Interviewer: The target is a DUF465 domain-containing protein from Hyphomicrobiales: MIARLNALRTRHGILEAKIDAEHSRPRPDTIRVKILKKMRLKLRDQISRYERILVGSRRQMSSQS

The starting nanobody, numbered sequentially along its chain, is: QVQLVESGGGSVQAGGSLRLSCAASGYTSSIFALGWFRQAPGKEREGVAALIVGGGTTYYADSVKGRFTVSLDNAKNTVYLQMNSLKPEDTALYYCAALADPDSDDDYGDLFDYWGQGTQVTVSA

Backbone model:
């Protein structure tokens, strides 16, 4: 779980760099940008899902009465 | 690894139609997006159309919107580009490309990890 989450975070960082590199070109490819941003959204959602599971489990254990 | 093989290129007169095919082999369920790109001599490569696998969302460059249609045959792992009302400015080497799904394995390559060799489309006036 933690190793997978860290791998996803690493991939997210690489994806951000690719988006920045494309925007730095004189004529950015709008198709590439749209696809990269869609992939970033999917990756962010997956990361958030793992984070919510971990945080939610701790919150439920510590805050339940 | 995924291999991409384009076909369907050729020469046509303006106003004509062509259908490009891109067969994906190497058996993977980890493809996030499939796309068509083109490069004319002396110009930068530009995106033409793309399709997000699974959701069916499609994107088109403004210059081809309404004339080109991208589609996917999941059973054959083949993406198509139907090109209608072709113009001389559509003349280019057309590439198929695939982008790996970021959440399906740990082996993450470059942006659009897989590229075909390209198929030439020539549109004469």
């Amino acid at each position: 779980m933690i190793a997978r989450l860290n791998a996803l975070r690493t991939r997210h960082g690489i994806l951000e760099a690719k988006i920045d590199a494309e925007h730095s070109r004189p004529r950015p490819d709008t198709i590439r940008v749209k696809i990269l941003k869609k992939m970033r959204l999917k990756l962010r959602d997956q990361i958030s899902r793992y984070e919510r599971i971990l945080v939610g489990s701790r919150r439920q254990m510590s805050s339940q009465s | 690894q995924v291999q991409l093989v384009e076909s369907g290129g050729g020469s046509v007169q303006a106003g004509g139609s062509l259908r490009l095919s891109c067969a994906a082999s190497g058996y993977t369920s980890s493809i996030f997006a499939l796309g068509w790109f083109r490069q004319a001599p002396g110009k930068e490569r530009e995106g033409v159309a793309a399709l997000i696998v699974g959701g069916g969302t499609t994107y088109y460059a403004d210059s081809v919107k309404g004339r080109f249609t991208v589609s996917l045959d999941n059973a054959k792992n083949t993406v198509y580009l139907q090109m209608n009302s072709l113009k001389p400015e559509d003349t280019a080497l057309y590439y198929c490309a695939a982008l790996a799904d970021p959440d399906s394995d740990d082996d993450y390559g470059d942006l659009f990890d897989y590229w075909g060799q390209g198929t030439q489309v020539t549109v004469s006036a």

Designer: All structures and binding outcomes here are computed predictions, not laboratory measurements.

Interviewer: What does F32D do in the binder's CDR1?

Designer: It makes a poorer predicted binder, so the starting design remains the reference. Phe32 rests against target Lys38, Met39 and Lys42, whereas the mutant cannot be placed reliably. A short, charged side chain probably suits the methionine poorly, despite the nearby lysines.

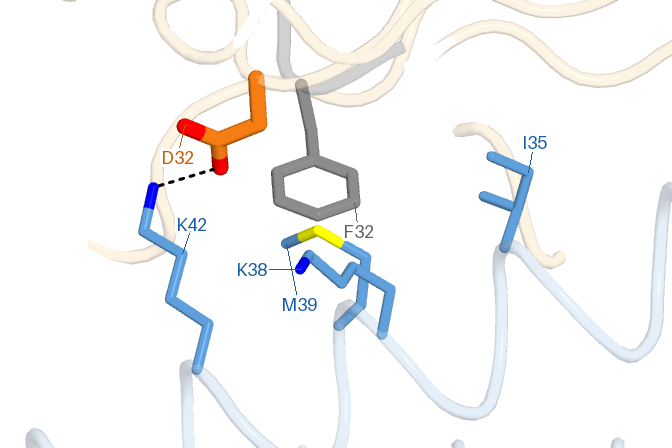
F32D beside target Ile35, Lys38, Met39 and Lys42, with the old side chain gray, the new one orange and target residues blue. Here and below, any dashes link polar atoms that lie close in one sampled model; the text follows the consensus of the predictions, so the two can differ.

Interviewer: And D101W, in CDR3?

Designer: The modelled interaction gets stronger, and this becomes the reference. Asp101's salt bridge to target Lys42 gives way to tryptophan packing against Met39 and Leu43. Binder Tyr108 also reaches target Ala7 and Thr10, though binder Pro102 loses some contact. Covering hydrophobic helix surface seems worth more than the charge pair.

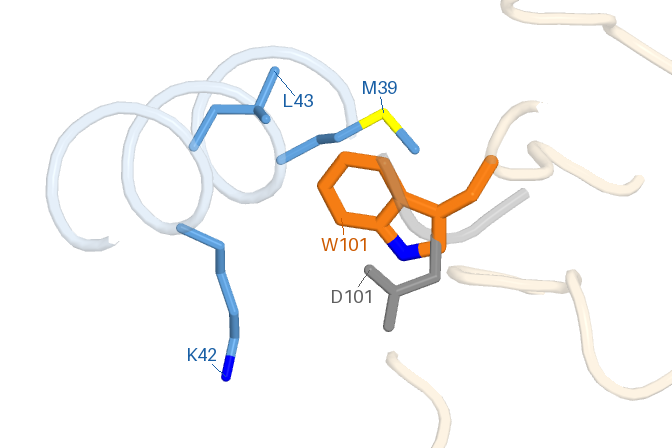
D101W with target Met39, Lys42 and Leu43.

Interviewer: How does A33W+A50P+L99I+S104N fare, across all three CDRs?

Designer: It is far less likely to bind, by the model. In the reference, binder Ala33 and Ala50 sit against target Ile35, Leu99 grazes Ile35 and Leu36, and Ser104 has a backbone hydrogen bond with Arg11. No dependable pose emerges for the mutant. Crowding or backbone strain is plausible, but no single change can be blamed.

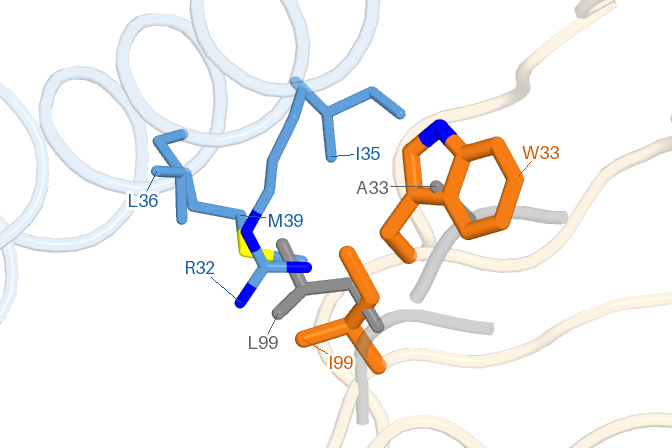
L99I and A33W with target Arg32, Ile35, Leu36 and Met39.

Interviewer: What about L111V in CDR3?

Designer: Predicted binding is about the same, so the reference stands. Leu111 touches target Leu15 and Lys18, while valine touches Arg11, Leu15 and Met39. The smaller hydrophobic residue apparently finds comparable packing here.

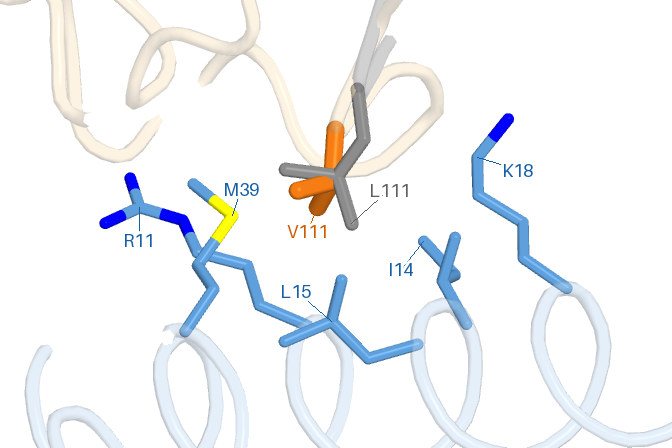
L111V with target Arg11, Ile14, Leu15, Lys18 and Met39.

Interviewer: And S104N alone, in that loop?

Designer: The modelled interaction holds level, and the change is not kept. The backbone hydrogen bond to target Arg11 disappears, as does binder Tyr108's contact with target Ala7, suggesting that neither is essential.

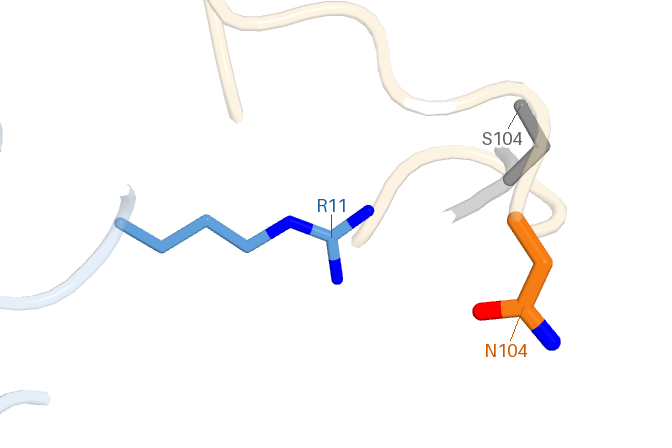
S104N with target Arg11.

Interviewer: What happens with D113E, near the end of CDR3?

Designer: It is a better predicted binder and becomes the reference. Both acids form a salt bridge with target Arg32, so the contacts alone do not explain the gain. Glutamate's extra methylene may let the charges meet with less strain.

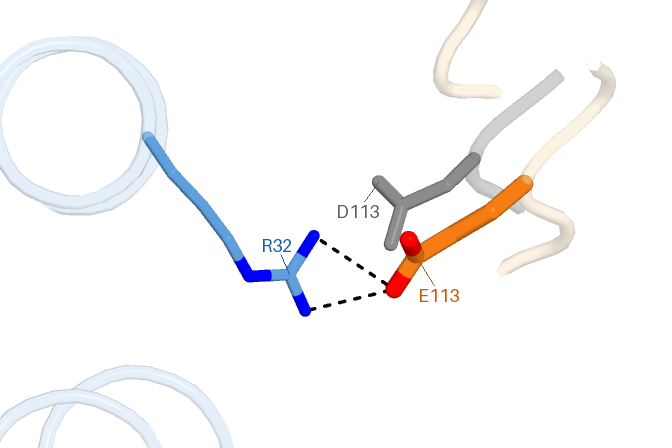
D113E with target Arg32.

Interviewer: How does L111V behave with Glu113 in place?

Designer: Now the modelled interaction gets weaker, so leucine stays. Valine keeps leucine's contact with target Lys18 and adds Leu15 and Met39, but binder Ile52 loses target Ile35, and binder Trp101 loses Ile14. Those losses may outweigh the new packing. A change's effect can depend on its background.

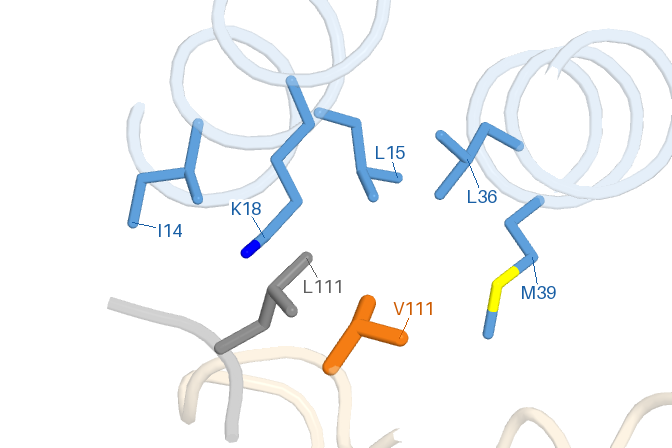
L111V with target Ile14, Leu15, Lys18, Leu36 and Met39.

Interviewer: What does D107E do in CDR3?

Designer: It is about as likely to bind, by the model, and is not adopted. Glutamate still touches target Ala7 and adds a backbone hydrogen bond with Arg11. Packing grows around target Met39 but recedes at Asp29 and Ile35, perhaps an even trade.

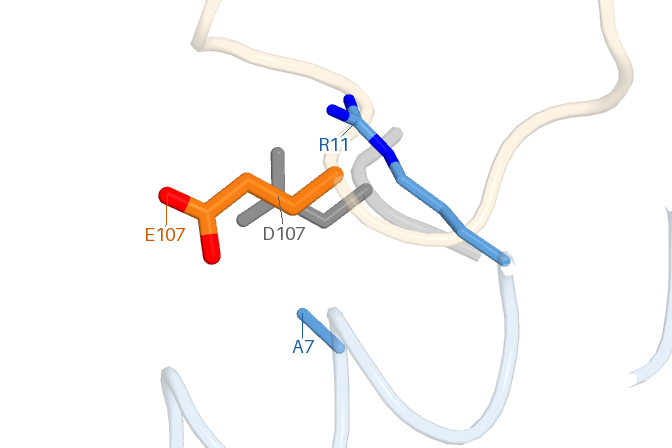
D107E with target Ala7 and Arg11.

Interviewer: And nearby, G109I?

Designer: That gives a poorer predicted binder. Like glycine, isoleucine only brushes target Ile14, and binder Trp101 loses its contact there, although binder Phe32 gains packing. The loop may need glycine's flexibility or small size.

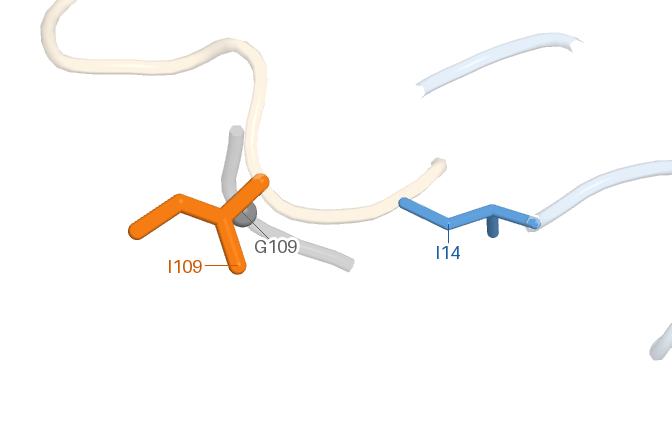
G109I with target Ile14.

Interviewer: What about Y59Q in CDR2?

Designer: The modelled interaction gets much weaker. Tyr59 lies against target Lys34 and Lys38, while glutamine reaches only Lys34. Lysine has a long hydrocarbon stem, which a flat ring probably covers better than a flexible amide does.

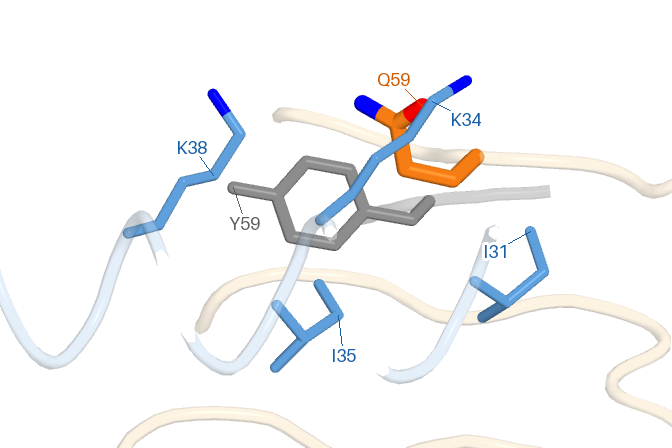
Y59Q with target Ile31, Lys34, Ile35 and Lys38.

Interviewer: Back in CDR3, how does W101T fare?

Designer: It is far less likely to bind, by the model. In the current reference, Trp101 lies against target Arg11, Ile14 and Leu15, while threonine touches only Met39. Binder Asp110 also loses its salt bridge to target Lys18. Threonine seems too small to fill the space between the helices.

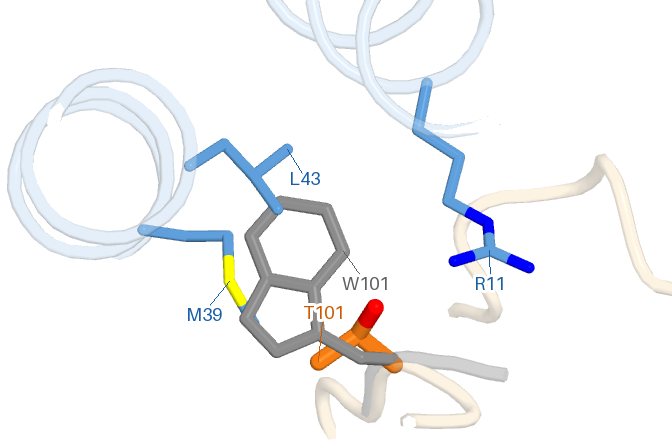
W101T, with the old binder laid onto the new pose, beside target Arg11, Met39 and Leu43.

Interviewer: And S29F+A33P+W101D+E113D, in CDR1 and CDR3?

Designer: The result is a much poorer predicted binder, with no trustworthy pose. Binder Ser29 has no lasting target contact to lose, and Ala33 only skims target Ile35. The other changes undo both earlier gains, Trp101's packing and the longer acid at target Arg32. That probably contributes, though the CDR1 changes may also hurt.

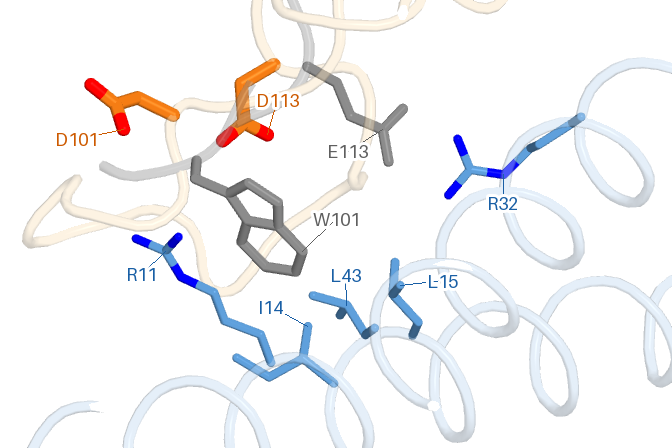
W101D and E113D, with the mutant laid onto the earlier design's pose, beside target Arg11, Ile14, Leu15, Arg32 and Leu43.

Interviewer: What comes of F32N+G54W+Y108W+D110Y, spanning the three CDRs?

Designer: The modelled interaction gets stronger, and all four changes enter the reference. Binder Trp54 covers target Lys38, Met39 and Lys42, where glycine made no lasting contact. Asn32 still touches Met39, so a ring is not required there in this setting. Trp108 keeps Ala7 but gives up Asn6 and Thr10.

Binder Tyr110 only grazes target Ile14 and forfeits aspartate's salt bridge to Lys18, but binder Glu113 now pairs with that lysine. Trp54's new packing is an appealing explanation, though no mutant isolates it.

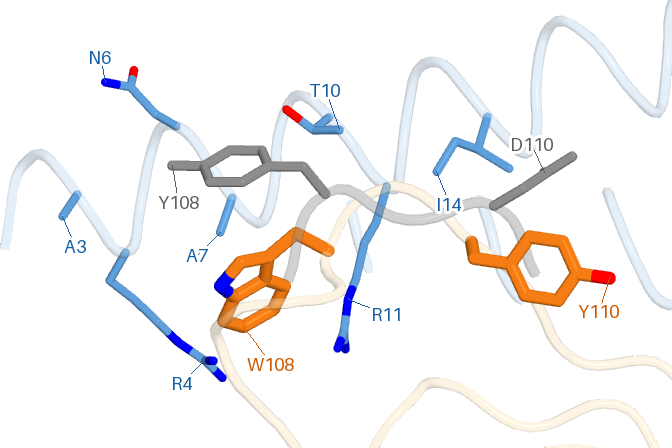
Y108W and D110Y with target Ala3, Arg4, Asn6, Ala7, Thr10, Arg11 and Ile14.

Interviewer: And Y110F on that background?

Designer: It is an equally good predicted binder, and tyrosine stays. Either ring just brushes target Ile14, so the hydroxyl appears to add little.

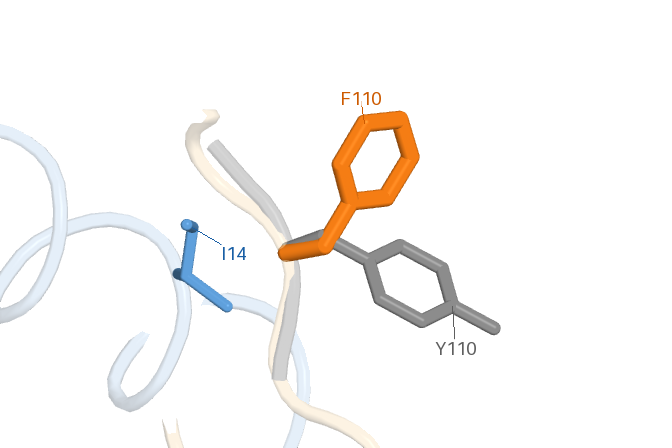
Y110F with target Ile14.

Interviewer: How about A50S+T57L+P102N+Y110Q, in CDR2 and CDR3?

Designer: The modelled interaction weakens sharply, although most contacts survive. Binder Ser50 still meets target Ile35, Leu57 sits closer against Lys38, and Asn102 keeps the backbone hydrogen bond with Arg11. Gln110 loses the light touch on Ile14. That hardly explains the drop, but losing proline's rigidity or putting a hydroxyl against Ile35 might.

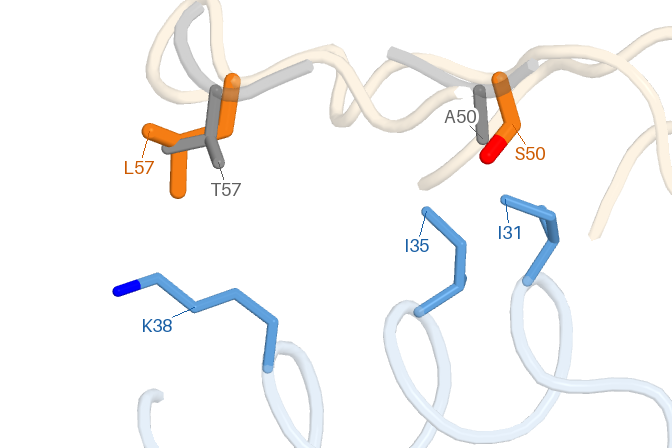
A50S and T57L with target Ile31, Ile35 and Lys38.

Interviewer: What does Y59T do in CDR2?

Designer: It is less likely to bind, by the model. Threonine touches target Ile31 and Ile35 in place of tyrosine's Lys34, and binder Trp54 loses target Lys38 and Met39. Tyr59 may therefore help position the whole loop.

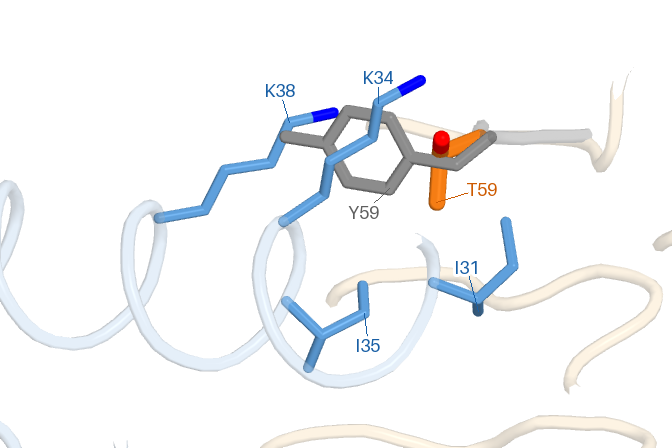
Y59T with target Ile31, Lys34, Ile35 and Lys38.

Interviewer: And I52L+T57P+G109A+Y110L, across CDR2 and CDR3?

Designer: This is a poorer predicted binder. Binder Leu52 keeps target Ile35 and Lys38, Pro57 and Ala109 remain marginal contacts, and Leu110 leaves Ile14. Elsewhere, binder Trp54 loses target Lys38, and binder Glu113 loses its salt bridge to Lys18. The loops may have shifted, but the cause cannot be pinned on one change.

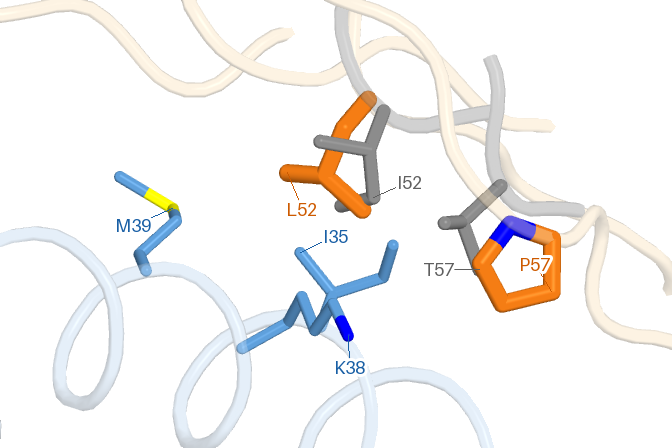
I52L and T57P with target Ile35, Lys38 and Met39.

Interviewer: What about T57I+Y59W+L111A+E113L, in the same loops?

Designer: It is much less likely to bind, by the model, and has no reliable pose. The changes replace binder Thr57 near target Lys38, Tyr59 on Lys34, Leu111 on Lys18, and Glu113, which pairs with Lys18 and Arg32. Leucine cannot form those salt bridges, but their share of the loss is unknown.

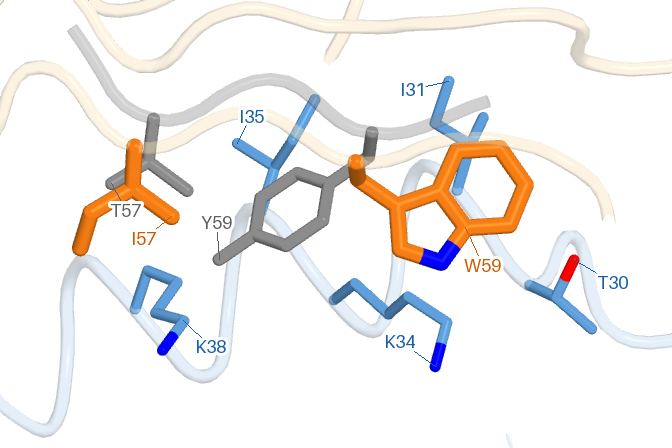
Y59W and T57I with target Thr30, Ile31, Lys34, Ile35 and Lys38.

Interviewer: Which design comes out best overall?

Designer: The one carrying F32N+G54W+D101W+Y108W+D110Y+D113E, a far better predicted binder than the start, with a confidently modelled interface: QVQLVESGGGSVQAGGSLRLSCAASGYTSSINALGWFRQAPGKEREGVAALIVWGGTTYYADSVKGRFTVSLDNAKNTVYLQMNSLKPEDTALYYCAALAWPDSDDDWGYLFEYWGQGTQVTVSA

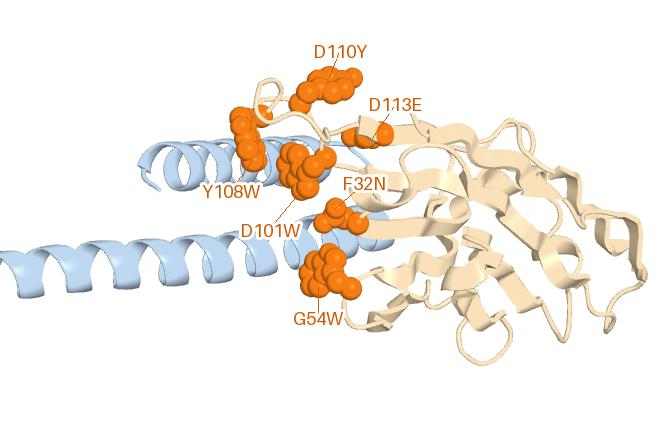
The final complex, with the target pale blue, the binder pale orange and side chains that differ from the start as orange spheres.

Interviewer: So what does this target want from a binder?

Designer: The predictions favor large rings over its helices' hydrophobic residues and lysine and arginine stems. The clearest cases are binder Trp101, against target Arg11, Ile14, Leu15 and Met39, and binder Tyr59, against Lys34. Binder Trp54 on target Lys38, Met39 and Lys42 fits the pattern, though its support comes from a combined mutant.

They also favor glutamate over aspartate at binder position 113, reaching target Lys18 and Arg32. The best design retains binder Ala50 and Ile52 on target Ile35, Leu111 on Lys18, and the framework salt bridge from Glu44 to target Arg25. Binder positions 104, 107 and 110 tolerate conservative changes.

The predictions argue against smaller polar residues at binder positions 59 and 101, bulk at Gly109, and valine at 111 once Glu113 is present. Although the target surface is rich in positive charge, acids are not favored everywhere: aspartate fares worse than the aromatic residue at both 32 and 101.